The target is an anti-sigma factor: MATVELRFSALPEHVRTARLVAAAVARRAGVDEAVLDEVRLAVGEACTRAVGLHQHVGITAPVKVSLIEEEKQFSIEVGDEAPHAVPGVKTSGDAVDELEAEEDEMGLAVISGLVDDVEVSAGEDGGLIRMTWPTASAVLPPI

The starting binder is a nanobody, numbered sequentially along its chain: EVQLVESGGGVVQPGGSLRLSCVASRITFNYNDMAWYRQTPGNQRDWLATILDTGSPKYADSVKGRFTVSRDNAKNTVYLQMNSLRPEDTALYYCRDTDYNYWGQGTLVTVSS

Predicted starting complex, target first:
């Protein structure tokens, strides 16, 4: 298992670099060429969401992207440090909280449309989106 | 200040077609992935399509085969060609710059018999 970590300030111009690096590492890890555009777009969406959360809340801490190579899969984790609603605890009745929840669900819906294996965790200290793709071994046909 | 302006919305009968345009200003359009969304009252915005800076399109399952996204980088414009329109396609349609998370004001599409 090999892990590469990217940390960048919450600025849109760094999102472009992060998604290009993530796609390049995914290719190196053996992710199918046919889905590398989806990798690039999904990482871009996840990073853009994280940047927006930091900017909206006024968090100066960097956005974190982890690129995780395993035996048969490649994972990308995008972390933020913005406070998220605790699962099972609703803050309904606050229009700002409802808008943030809707924007959060919209971003996750886009990622889910691009990536089959998506896991989300969230808490008061931040959120994490984990996206996973299979990697394939080349198998040479017998002569 | 980045500005995205959608146009081309209107009223059309079921089975009809419309072409939406989104013109961007003050950015280098060649390097941005651009997307289309729609929203009905009381619902969140739904992703429809994204076109990469390379011209490669991706679509939500709900619109595959009916909608086509394209771009003309020389005009800083993204298009959404909508065919075989249905009443449920009635919505406010938004253009988005995915990298910078900029949104247009939207253009209204109404599909009614």
């Amino acid at each position: 298992m090999a892990t590469v970590e990217l940390r960048f300030s919450a600025l849109p111009e760094h999102v472009r670099t992060a998604r290009l690096v993530a796609a390049a590492v995914a290719r190196r890890a053996g992710v199918d060429e046919a889905v590398l555009d989806e990798v690039r777009l999904a990482v871009g969406e996840a990073c853009t969401r994280a940047v927006g959360l930091h900017q909206h809340v006024g968090i100066t801490a960097p956005v974190k992207v982890s690129l995780i190579e395993e035996e048969k899969q490649f994972s990308i984790e995008v972390g933020d440090e913005a406070p998220h609603a605790v699962p099972g605890v609703k803050t309904s009745g606050d229009a700002v909280d409802e808008l943030e929840a809707e924007e959060d669900e919209m971003g996750l819906a886009v990622i889910s449309g691009l990536v089959d294996d998506v896991e989300v965790s969230a808490g008061e200290d931040g959120g994490l989106i984990r996206m996973t793709w299979p990697t394939a071994s080349a198998v040479l046909p017998p002569i | 200040e980045v500005q995205l302006v959608e146009s081309g919305g209107g009223v059309v009968q079921p089975g009809g077609s419309l072409r939406l345009s989104c013109v961007a200003s003050r950015i280098t359009f060649n390097y941005n992935d651009m997307a289309w969304y729609r929203q009905t009252p009381g619902n969140q915005r739904d992703w429809l399509a994204t076109i990469l800076d390379t011209g490669s399109p991706k679509y939500a399952d709900s619109v595959k085969g009916r909608f086509t996204v394209s771009r003309d980088n020389a005009k800083n414009t993204v298009y959404l060609q909508m065919n075989s329109l249905r009443p449920e396609d009635t919505a406010l349609y938004y253009c988005r710059d995915t990298d910078y998370n900029y949104w247009g004001q939207g253009t209204l599409v109404t599909v009614s018999s």

Nothing here is measured, and all structures and effects on binding are a model's predictions.

The first step is Y31L, in the binder's CDR1, where the tyrosine rests against target R16 and makes a backbone hydrogen bond to target R19. As a result of the mutation, predicted affinity is neither gained nor lost, so the starting design remains the template, the best design so far. L31 has no lasting target contact, which suggests that the tyrosine's contacts add little.

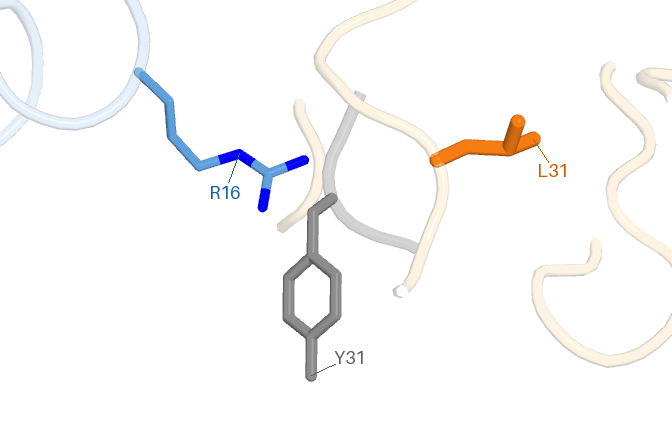
Y31L beside target R16, with the old side chain in gray, the new one in orange and the target in blue. Only one of the repeated predictions is pictured each time, with dashes for its possible hydrogen bonds; the description keeps to bonds found in a majority of the models.

D53W replaces a CDR2 aspartate that forms a salt bridge with target R40. The mutant looks like a setback in the model and is set aside. It cannot be placed reliably on the target, plausibly because a bulky, neutral indole is a poor substitute for a carboxylate beside arginine.

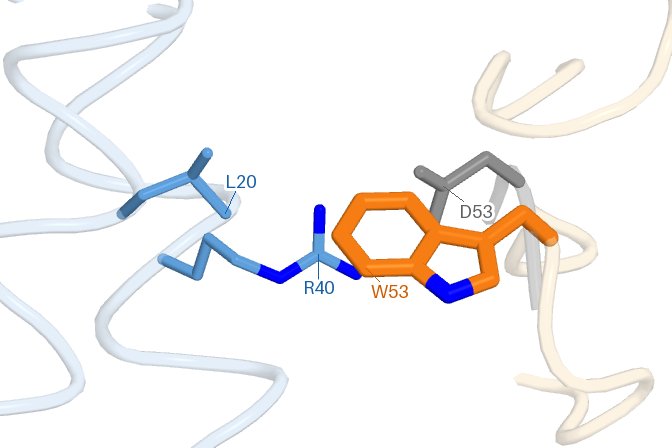
D53W with target L20 and R40.

Y100L alters a CDR3 tyrosine that lies against target P12. The variant is predicted to bind about as strongly as the template, which stands. Leucine only grazes P12, so close contact between ring and proline appears dispensable.

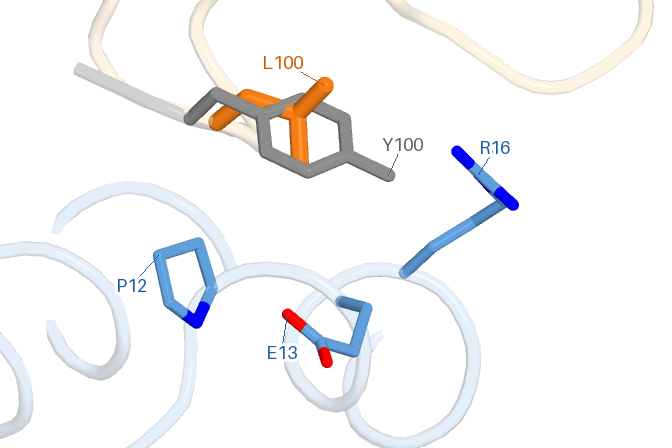
Y100L with target P12, E13 and R16.

R96Y exchanges the CDR3 arginine that pairs with target E45 for a tyrosine. Computed binding is far weaker than the template's, and R96 stays. No dependable bound arrangement emerges. Loss of the charge pair is a likely cause, though the ring may also fit poorly.

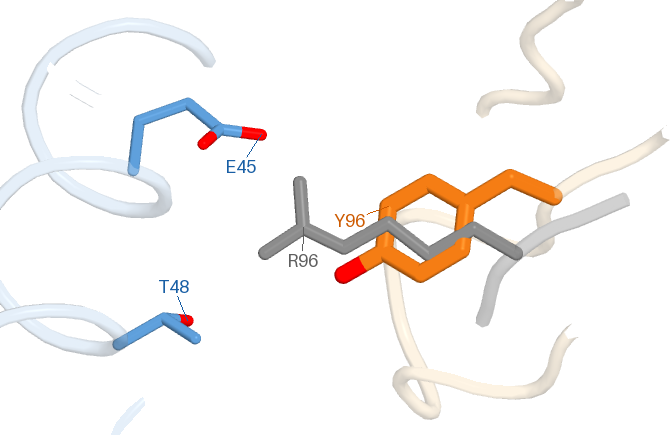
R96Y with target E45 and T48.

Y31W returns to the CDR1 tyrosine that touches target R16 and R19. This sequence binds with essentially unchanged tightness in the model and is not adopted. Tryptophan preserves both the packing on R16 and the backbone hydrogen bond to R19, but its larger ring finds no new partner.

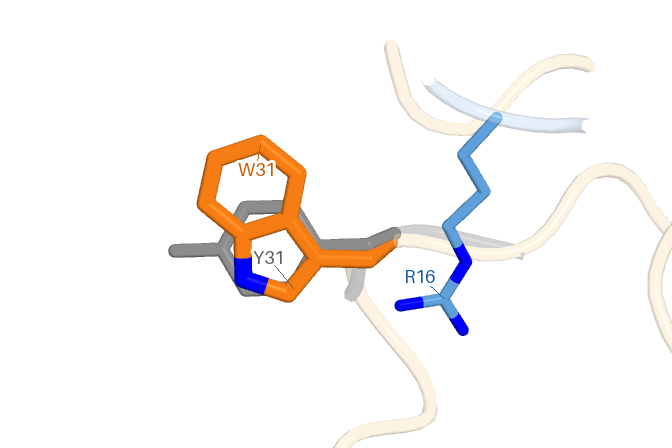
Y31W with target R16.

Y100W enlarges the CDR3 ring that meets target P12. Predicted affinity neither rises nor falls appreciably, and the template keeps its tyrosine. W100 reaches target P12, E13 and R16, while binder Y31 loses its packing on R16, so the mutation may simply trade one contact for another.

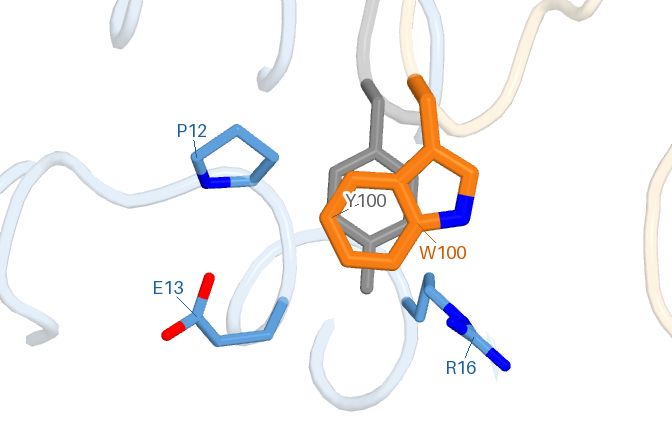
Y100W with target P12, E13 and R16.

F29S puts a small polar residue in place of a CDR1 phenylalanine that has no persistent contact with the target. In the prediction the mutant looks like an improvement, and it becomes the template. Serine makes no steady contact either, but binder D53 gains a salt bridge to target R16. The benefit is presumably indirect, perhaps through a change in how the loops settle.

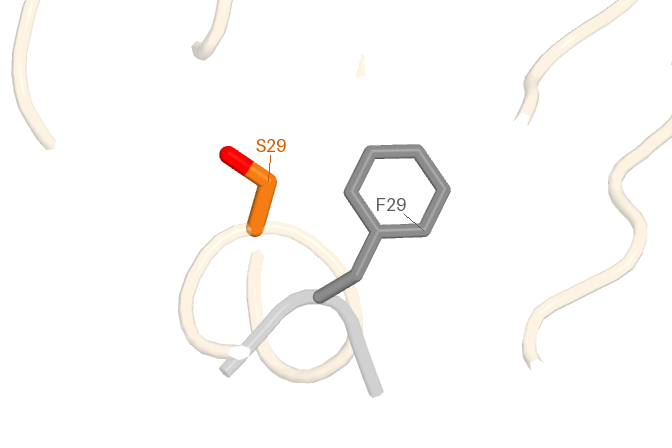
F29S, with no target residue near enough to be drawn.

L52I changes a CDR2 leucine nestled against target D37, R40 and L41. The variant is expected to bind less strongly, so leucine is retained. Isoleucine touches the same residues, but neighboring binder D53 loses its salt bridge to R40. Branching closer to the backbone may nudge the aspartate out of position.

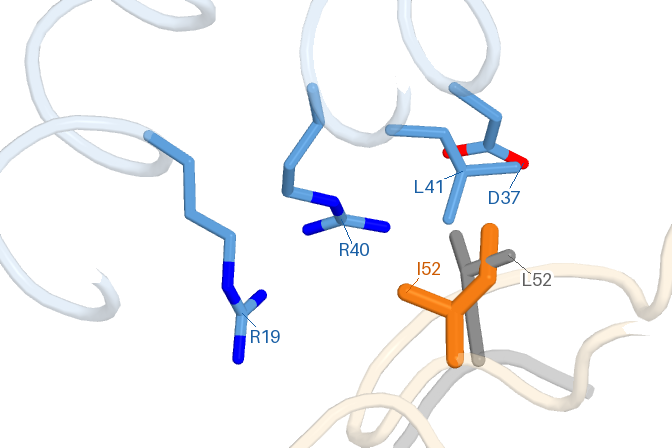
L52I with target R19, D37, R40 and L41.

T98S removes a methyl group from a CDR3 residue that has a backbone hydrogen bond to target T48. Modelled binding is stronger than the template's, and T98S is carried forward with F29S. The hydrogen bond survives, while binder D33 gains packing against target R19 and binder D53 gains a salt bridge to it. D33 also lets go of target R40 and L41, and binder Y37 of target M106. The shift toward R19 may be favorable, but so mixed an exchange gives no clear explanation.

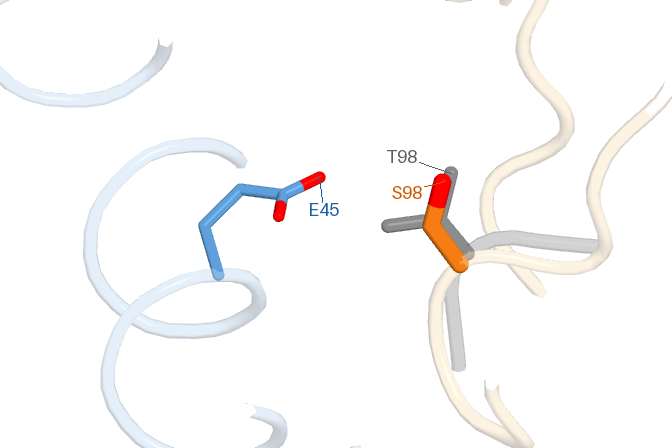
T98S with target E45.

N101Y places an aromatic ring where a CDR3 asparagine leans on target T48. The sequence is predicted to bind far more loosely and is dropped. The model finds no convincing placement for it, possibly because there is too little room for tyrosine beside this target helix.

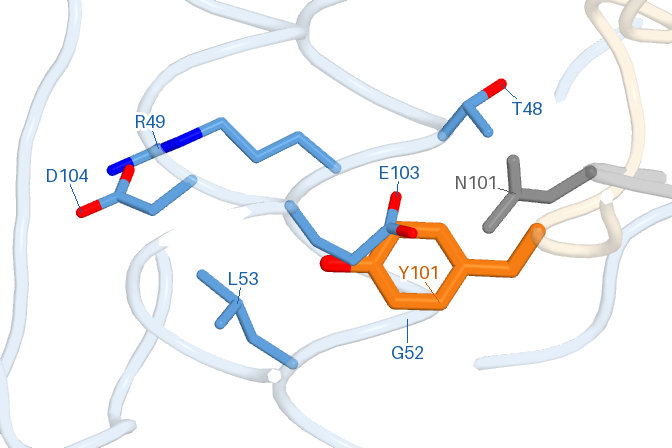
N101Y with target T48, R49, G52, L53, E103 and D104.

R96E reverses the charge on the CDR3 partner of target E45. As a result, much of the predicted affinity is lost, and the template is unchanged. The bound arrangement is uncertain, but two facing carboxylates would be expected to repel.

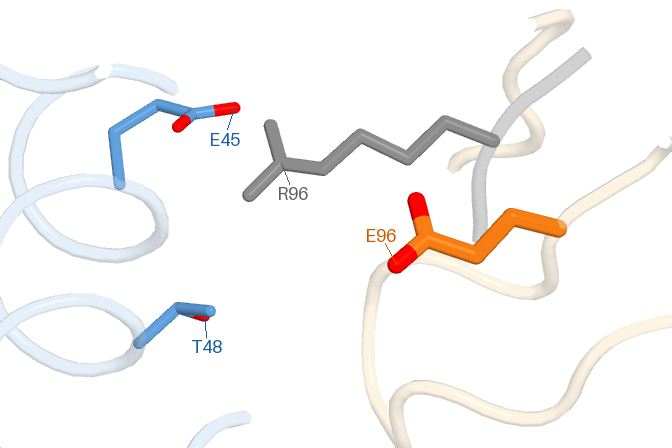
R96E with target E45 and T48.

S56Y replaces a CDR2 serine that touches target D37 and hydrogen-bonds to it. The mutant looks like a large step backward in the model and is discarded. Tyrosine lies against target D37 and L41 without the hydrogen bond. Although binder D33 regains L41, the binder loses the backbone bond from Y31 to target R16, the salt bridge from D53 to target R19 and the packing of D99 on target V15. The added bulk seems to disturb the interface well beyond its own site.

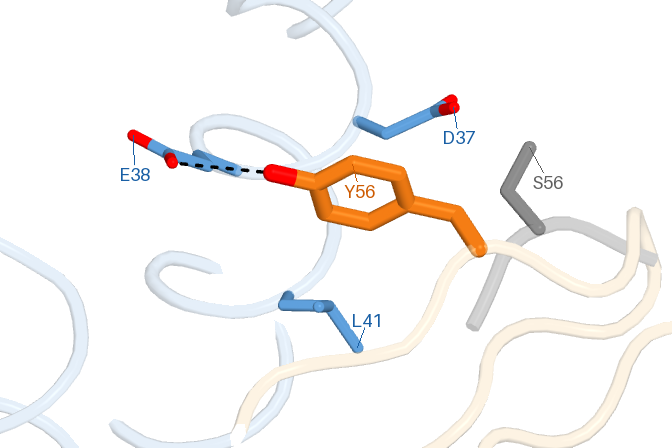
S56Y with target D37, E38 and L41.

T50G removes a CDR2 side chain that sits against target L41. The variant is predicted to bind less strongly, so threonine stays. Glycine holds no steady contact, and binder D53 loses its bridge to target R19. Binder D33 recovers target R40 and L41, and binder Y37 recovers target M106, apparently without making up for those losses or for glycine's flexibility.

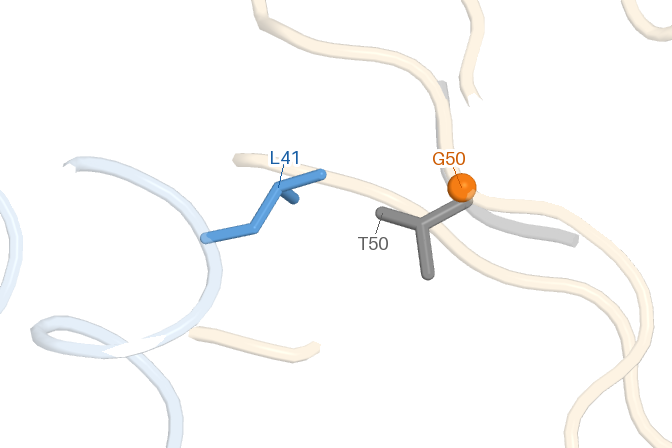
T50G with target L41.

R96G strips the side chain from the CDR3 arginine bridging to target E45. Binding is computed to be far weaker than the template's, and the mutation is rejected. Again no reliable complex emerges. Since aromatic, acidic and minimal replacements all fare badly, the missing arginine and its salt bridge are the simplest common explanation.

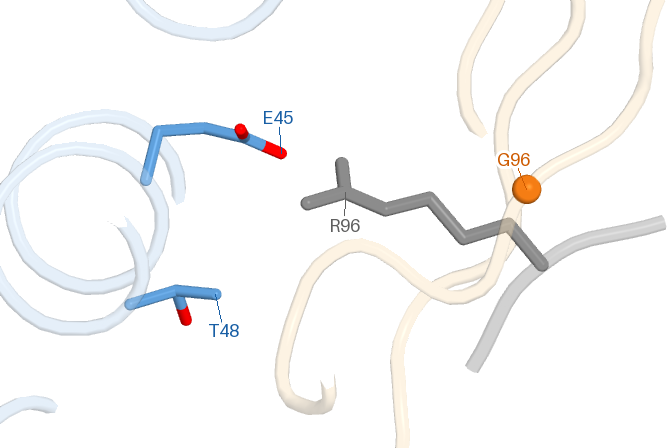
R96G with target E45 and T48.

N32F introduces a large hydrophobic ring at a CDR1 asparagine that only brushes target R16 and R19. The sequence binds much more loosely in the model and is not kept. Phenylalanine merely skims R16, binder D53 switches from target R19 to R40, and binder D99 leaves target V15. The asparagine may matter more for loop shape than for direct contact.

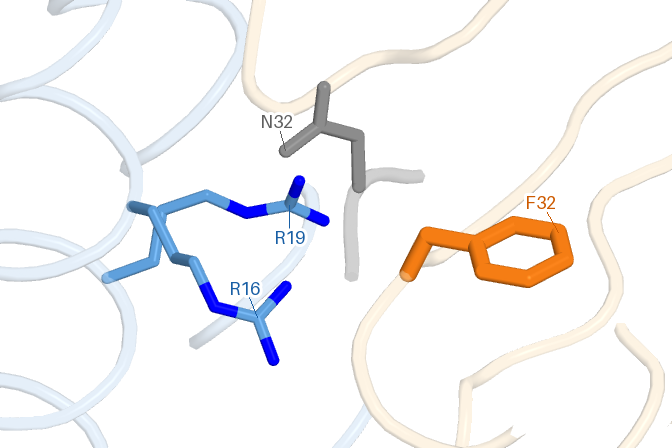
N32F with target R16 and R19.

K58V substitutes valine for a CDR2 lysine that runs along target D37, E38 and L41 and forms a salt bridge with E38. The result is a large gain in predicted affinity, and the variant becomes the template. Valine keeps the contacts with D37 and L41 but gives up E38. In the binder's framework, W47 gains packing on target L41 and L114, and Y37 on target M106, while binder N101 leaves target T48. A short nonpolar side chain probably lets the hydrophobic surfaces fit more closely, outweighing a salt bridge that must compete with water.

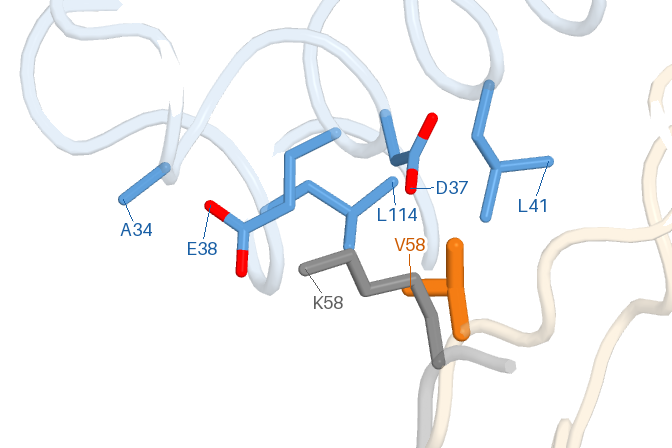
K58V with target A34, D37, E38, L41 and L114.

The best design overall carries F29S, T98S and K58V. Its interface is modelled with confidence, and it is predicted to bind far better than the starting nanobody.

Its sequence is: EVQLVESGGGVVQPGGSLRLSCVASRITSNYNDMAWYRQTPGNQRDWLATILDTGSPVYADSVKGRFTVSRDNAKNTVYLQMNSLRPEDTALYYCRDSDYNYWGQGTLVTVSS

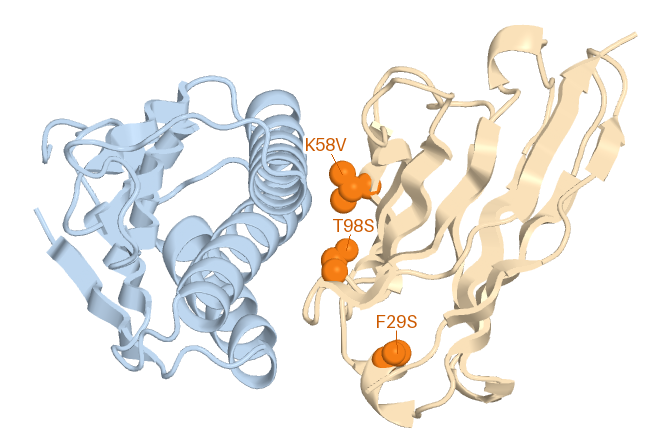
The final complex, with the target in pale blue, the binder in pale orange and the side chains changed by F29S, T98S and K58V as orange spheres.

For this target, the predictions favor a binder that matches the charges on its helices and covers their hydrophobic patches. The clearest preference is for arginine at binder position 96, opposite target E45. Aspartates at 33, 53 and 99 gather around target R19, with D53 also reaching target R16, although only D53 is tested by mutation. Target L41 is covered by binder T50, L52 and V58, which are preferred to glycine, isoleucine and lysine, respectively. The unmutated framework extends the interface, with W47 against target L41, V110 and L114, with Y37, R45 and W103 around target M106, and with Q44 meeting target E102 and E105.

The predictions also favor small polar residues in the binder's loops: serine at 29, at 56 for the hydrogen bond to target D37, and at 98, where the backbone bond to target T48 persists. Positions 31 and 100 accept tyrosine, leucine or tryptophan about equally. The changes to avoid, according to the model, are replacing R96, removing the side chain at 50, moving the branch point at 52, and placing large aromatic rings at 32, 53, 56 or 101.